Q: The target is a ParB N-terminal domain-containing protein from the Terrabacteria group: MATYYDIKCLPLVNNVDKEKVEEIKNSILTNGWKGCPILYTDLGLVTGSHRLAALQSIEETEDYNDVLDENIAEDVSDIINDYCEKNDTYWDEIDFSYLRDIFAGTWVEEYKDEIEEW

The starting nanobody, numbered sequentially along its chain, is: EVQLVESGGGLVQPGGSLRLSCAASGFTFSSHIMSWVRQAPGKGLEWIGRIFVFGAIIYNPSLESLVTISRDNSKNTLYLQMNSLRAEDTATYYCARDRSQSLYPSIDDLDYWGQGTTVTVSS

Co-folded model of the target and the binder:
Amino acid sequence: MATYYDIKCLPLVNNVDKEKVEEIKNSILTNGWKGCPILYTDLGLVTGSHRLAALQSIEETEDYNDVLDENIAEDVSDIINDYCEKNDTYWDEIDFSYLRDIFAGTWVEEYKDEIEEW
Amino acid sequence: EVQLVESGGGLVQPGGSLRLSCAASGFTFSSHIMSWVRQAPGKGLEWIGRIFVFGAIIYNPSLESLVTISRDNSKNTLYLQMNSLRAEDTATYYCARDRSQSLYPSIDDLDYWGQGTTVTVSS
């Protein structure tokens, strides 16, 4: 489990949608953190560029919010290690284009409707 | 055998746009971070940016407004889109496989390089 501060400097995808970021920011400020954690590995963010951008905006423009210290991120490297073990393969041989194959049968699958790259 | 082959270079007018491609083979492209680098005539290497496995990108801050890096893992292809080109953008452009563990890579962390494609920006 990790907080905003553990991931704040991770790179984002191209062309984050500023309207979507603002909507997410307002939802976090109103409702707190809901749904899937931001997923990451040593190879960068797996999901959550817009949600990370929203947290960055909260840090930059708002008074302190508790969400910044909450456990809202998850390093999924162990899931990928388990996938490698089960499939007799290695990180540099995995086709990361197929997230559903990697995360099937894990707790991540419970959030599949929230993961655009699924 | 790891191979990277750049294409799409050529002569372009100032203010023009150009998209470079890098075809990758001999390794699992989708599992690797990739970089673009350029070298202007008589100058040193200039790192342009890197794209992570899941599509996040870091650019050289001095070039960020001029370039867009993307990848298509289904085609094993890395792209560099360049816009509003100027004479100073004349260079040989290289794609490279990037093994750096730092946010901003050292050139020494780029373990396999293409032969490059030359872009000339001239009236």

A: All structures and binding effects here are computed predictions, not measurements.

Q: The first round is Phe54→Tyr, in the binder's CDR2. What happens?

A: The swap is expected to hurt. Phe54 sits among the target's Leu45, Val46, Phe96 and Leu99, whereas the tyrosine variant has no reliable predicted placement. The added hydroxyl is probably costly to bury in such a hydrophobic pocket. The starting design remains the baseline.

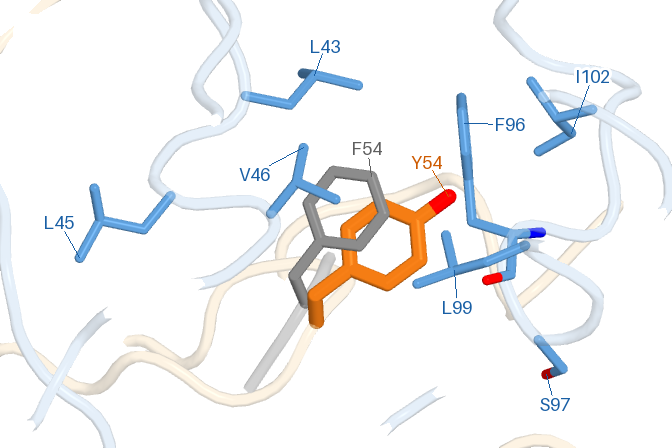
Phe54→Tyr overlaid on the baseline pose, with the old side chain gray, the new one orange and target residues blue, including Leu45, Val46, Phe96 and Leu99. Dashes in these pictures mark polar contacts in a single prediction; the text follows the consensus of the predictions, so the two can differ.

Q: What about Ile58→Asn, in the same loop?

A: Predicted binding is greatly improved, and this becomes the baseline. Both side chains rest against the target's Pro11, while Leu103 in the binder's CDR3 gains a contact with target Cys9. The position may prefer a polar group, though the contacts alone hardly explain so large a gain.

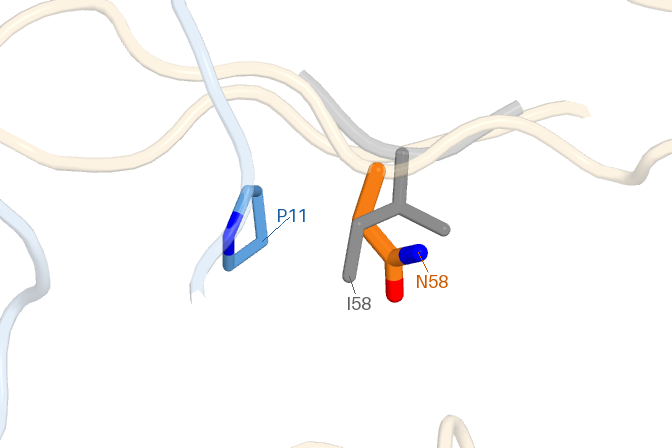
Ile58→Asn beside the target's Pro11.

Q: And Ile57→Arg, next door?

A: It is far inferior by the score, so isoleucine stays. Arginine keeps the backbone hydrogen bond to target Leu12 and the contact with Asn14, but loses Val13. Elsewhere, binder Ser30 gains packing against target Asp95. A long, flexible side chain may support this backbone pairing less well than isoleucine does.

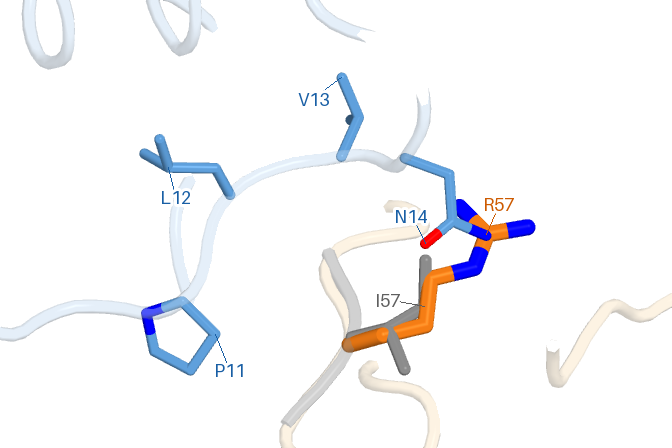
Ile57→Arg with target residues Pro11, Leu12, Val13 and Asn14.

Q: Moving to CDR1, how does Thr28→Arg fare?

A: This swap is predicted to be very damaging and is dropped. Thr28 lies against the target's Glu93, and with arginine the complex cannot be modelled with confidence. A positive charge might seem suited to an acidic neighbor, so the original contact offers no clear explanation.

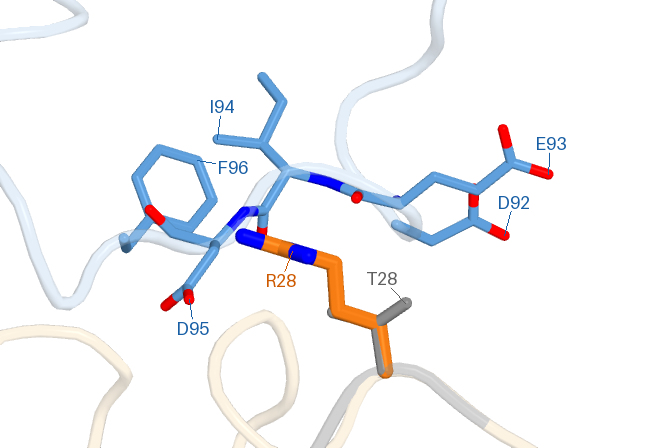
Thr28→Arg overlaid on the baseline pose, near target Asp92, Glu93 and Asp95.

Q: What does His32→Tyr/Val53→Ile do, changing CDR1 and CDR2 together?

A: The pair is expected to reduce affinity sharply, and neither swap is kept. In the baseline, His32 touches target Asp92, and Val53 fits against target Leu43 and Phe96. The variant has no dependable binding geometry. Both replacements are larger, so crowding is plausible, but either could be responsible.

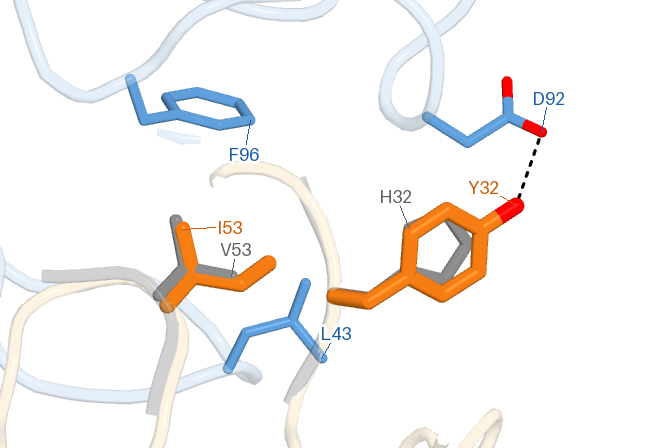
His32→Tyr/Val53→Ile with the target's Leu43, Asp92 and Phe96.

Q: How about Thr28→Met/Asn58→Asp?

A: That combination is predicted to be advantageous, and both swaps enter the baseline. Where threonine touches only Glu93 on the target, methionine also reaches Ile94 and Asp95. Asp58 stays against target Pro11, as asparagine does. The longer, uncharged side chain at 28 may add useful packing, but this round cannot divide the credit.

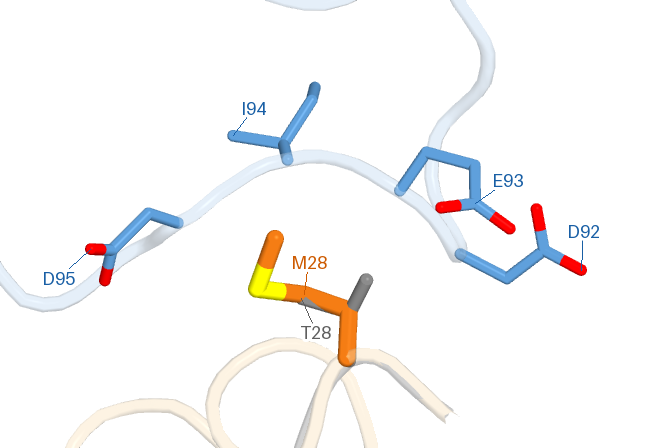
Thr28→Met alongside target Glu93, Ile94 and Asp95.

Q: Does Ile57→Leu, an exchange of isomers, make a difference?

A: Yes, predicted binding is reduced, so the baseline stands. Leucine makes the same backbone hydrogen bond to target Leu12 and still touches Val13 and Asn14, which leaves the contacts uninformative. One possibility is that isoleucine's branch at the beta carbon favors the extended backbone used in such pairing. Leucine and arginine both lack that branch.

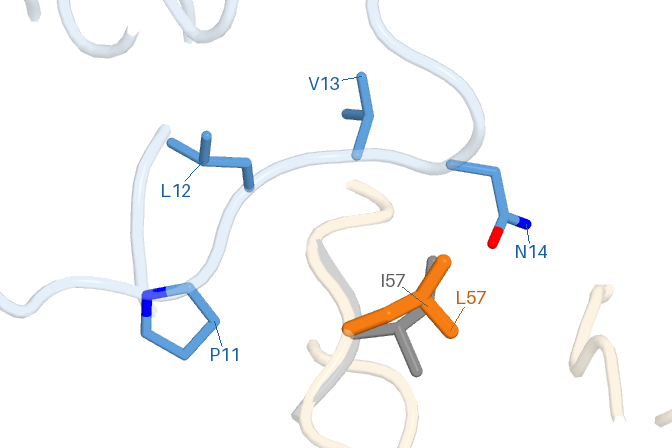
Ile57→Leu next to target Leu12, Val13 and Asn14.

Q: What comes of Ser31→Arg/Phe54→Pro?

A: It is expected to hurt badly and is not carried forward. Ser31 in CDR1 hydrogen-bonds to the backbone of target Asp92 and nestles against that residue and Phe96, while Phe54 fills the hydrophobic pocket. No trustworthy pose emerges once both are replaced. Arginine may be too bulky, and proline may underfill the pocket or bend the loop, but their effects are not separated.

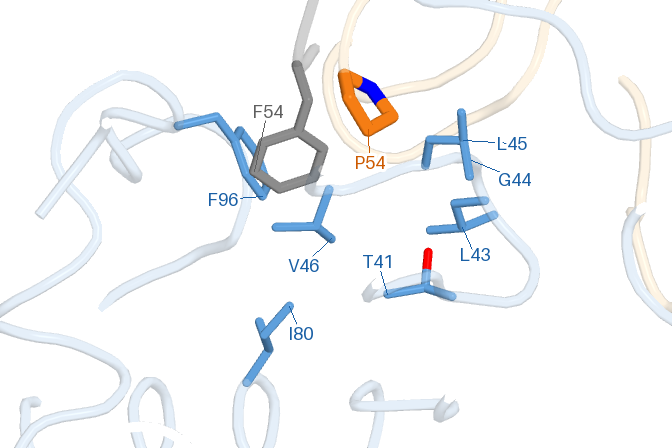
Phe54→Pro among target residues including Leu43, Leu45, Val46 and Phe96.

Q: And Ser30→Val, in CDR1?

A: Predicted binding is much reduced, so serine is retained. Ser30 hydrogen-bonds to the target's Asp95 and to the backbone of its Phe96. Valine still touches Asp95, but has no hydroxyl and makes neither bond. Losing those bonds is the likely cost.

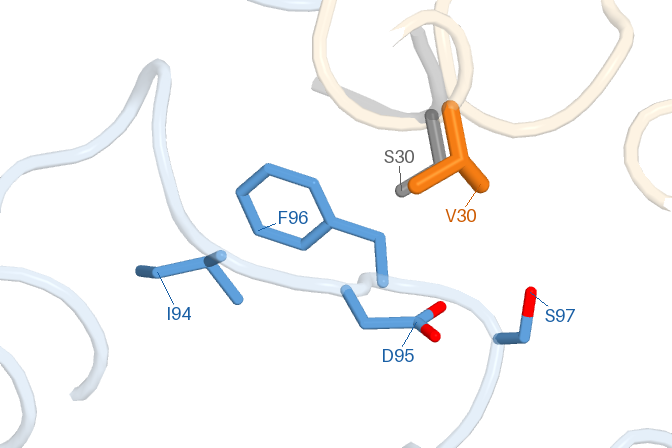
Ser30→Val with target Ile94, Asp95, Phe96 and Ser97.

Q: Back in CDR2, what is the effect of Ala56→Ser?

A: It is predicted to be tolerated, with about the same result as the baseline, which keeps alanine. Either residue sits against target Pro11 and Leu12. Elsewhere, binder Ile33 picks up target Leu43, while binder Met28 loses target Ile94. Serine seems small enough to fit without adding anything useful.

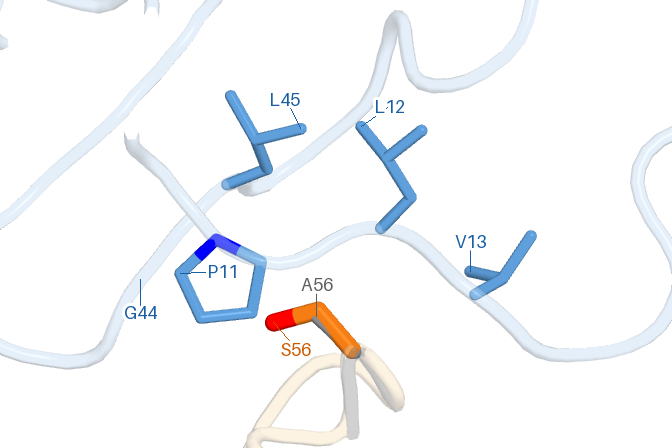
Ala56→Ser near the target's Pro11, Leu12 and Val13.

Q: How does the round with Ser30→Tyr/Val53→Trp turn out?

A: By the score it is far inferior, and the baseline holds. Ser30's hydrogen bonds to target Asp95 and Phe96, and Val53's packing against target Leu43 and Phe96, give way to an uncertain binding mode. Large rings probably overfill one or both sites, although tryptophan's own effect is unknown.

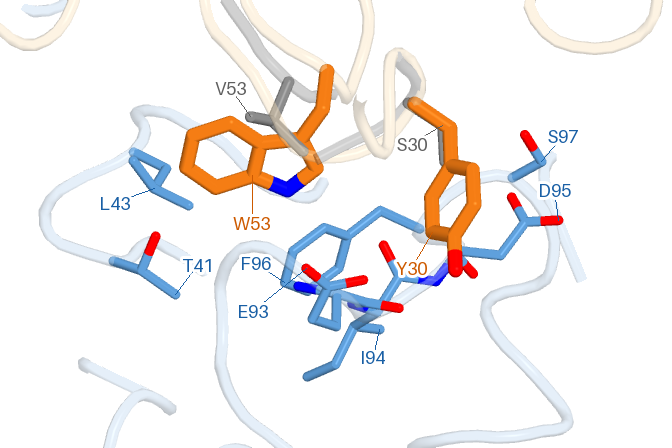
Ser30→Tyr/Val53→Trp overlaid on the baseline pose, with target Leu43, Asp95 and Phe96.

Q: What about Asp58→Val?

A: Valine is expected to reduce affinity, so aspartate stays. The contact with target Pro11 persists, and binder Leu103 now touches that proline too, while binder Phe52 loses target Leu43. Taken with Ile58→Asn, this suggests that the position prefers a polar side chain to a branched hydrophobic one, perhaps because it is partly exposed to water.

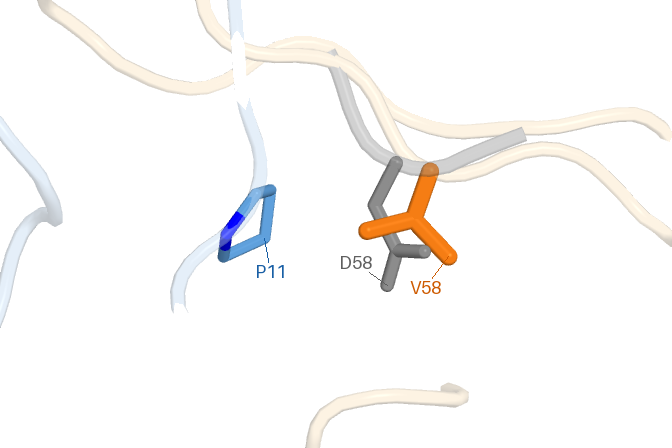
Asp58→Val beside target Pro11.

Q: And Phe52→Tyr/Ala56→Phe, both in CDR2?

A: Together they are predicted to be highly damaging, and both are set aside. In the baseline, Phe52 leans on target Pro11 and Leu43, and Ala56 on target Pro11 and Leu12. The variant cannot be placed reliably. Either the new hydroxyl or the added ring could disturb the fit around that proline.

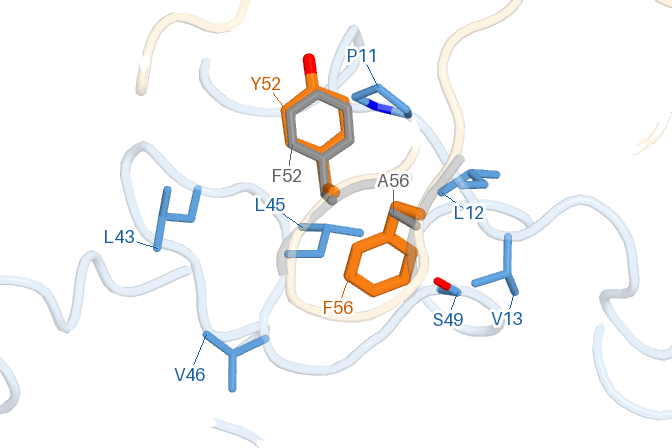
Phe52→Tyr/Ala56→Phe with target residues including Pro11, Leu12 and Leu43.

Q: What happens with Ile57→Thr?

A: This swap is expected to enhance affinity, and it joins the baseline. Threonine gives up the contact with target Val13, but keeps the backbone bond to Leu12 and adds a hydrogen bond to Asn14, which it still touches. It is beta-branched like isoleucine, so it plausibly preserves the backbone shape while offering the target's amide a polar partner.

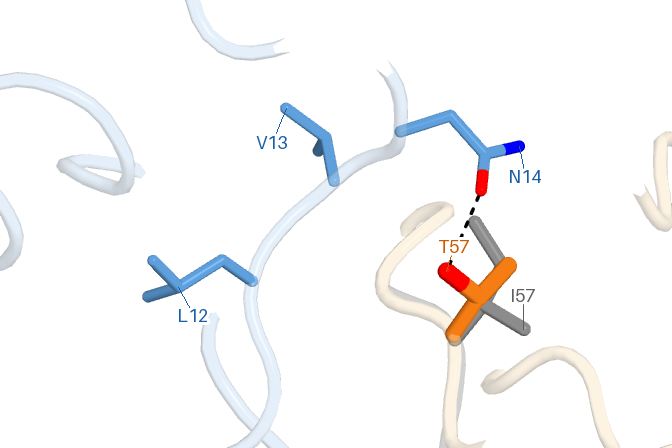
Ile57→Thr alongside target Leu12, Val13 and Asn14.

Q: How does Ala56→Phe do on its own?

A: Predicted binding is severely reduced, and alanine remains. Its methyl group tucks against target Pro11 and Leu12, whereas phenylalanine yields no convincing complex. Since serine is tolerated, size is the likely problem. This swap could account for the result of Phe52→Tyr/Ala56→Phe, leaving the tyrosine's effect unresolved.

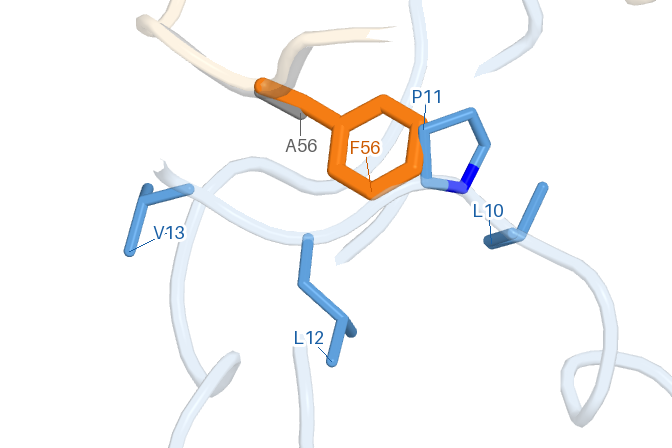
Ala56→Phe overlaid on the baseline pose, near target Leu10, Pro11, Leu12 and Val13.

Q: And Ser30→Lys?

A: Lysine is expected to hurt a great deal and is not adopted. It forms a salt bridge with target Asp95 in place of serine's hydrogen bonds to Asp95 and the Phe96 backbone. Binder Met28 loses target Ile94 and Asp95, and binder Val53 loses target Leu43, although Ser102 in CDR3 gains hydrogen bonds to the backbone of target Asp42 and Gly44. Charge pairing apparently cannot replace the close fit of a small hydroxyl.

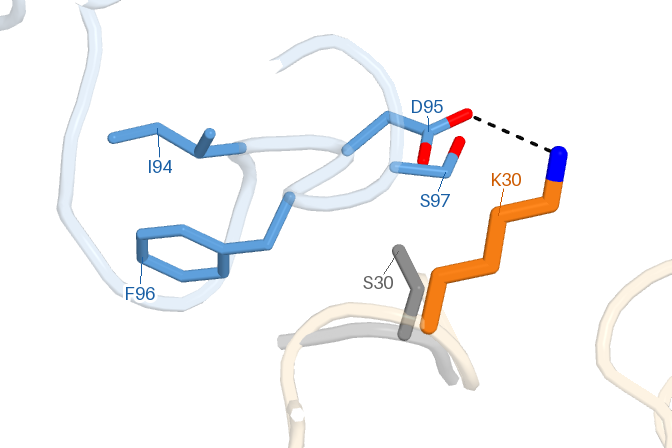
Ser30→Lys with the target's Ile94, Asp95, Phe96 and Ser97.

Q: Which design ranks highest overall?

A: The one carrying Thr28→Met/Ile57→Thr/Ile58→Asp, which is far superior to the start by the score and has a confidently predicted interface. Its sequence is: EVQLVESGGGLVQPGGSLRLSCAASGFMFSSHIMSWVRQAPGKGLEWIGRIFVFGATDYNPSLESLVTISRDNSKNTLYLQMNSLRAEDTATYYCARDRSQSLYPSIDDLDYWGQGTTVTVSS

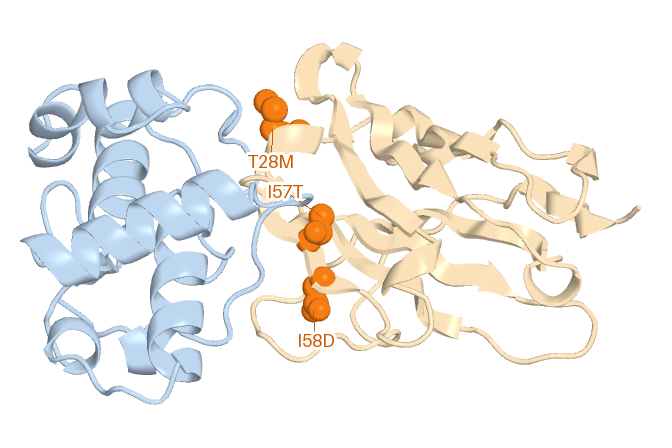
The final complex, with the target pale blue, the binder pale orange and the side chains that differ from the start shown as orange spheres.

Q: So what does this target want from a binder?

A: The predictions favor a close fit to a surface made mostly of loops. At the hydrophobic center, binder Phe54 meets target Leu45, Val46, Phe96 and Leu99, supported by the compact binder Val53. Along the target's acidic stretch from Asp92 to Asp95, they favor a small hydrogen-bonding serine at binder position 30, with Ser31, His32 and Met28 adding contacts. Methionine's benefit is seen only together with Asp58.

Against the target's Pro11 to Asn14, the preferred binder has a small residue at 56, a beta-branched one at 57, best of those tried being the hydrogen-bonding threonine, and a polar one at 58. The predictions argue against a hydroxyl on the ring at 54, bulk at 56, branched hydrophobic residues at 58 and loss of the serine at 30. They also disfavor long, positively charged side chains at 28, 30 and 57, even where an acidic target residue lies within reach.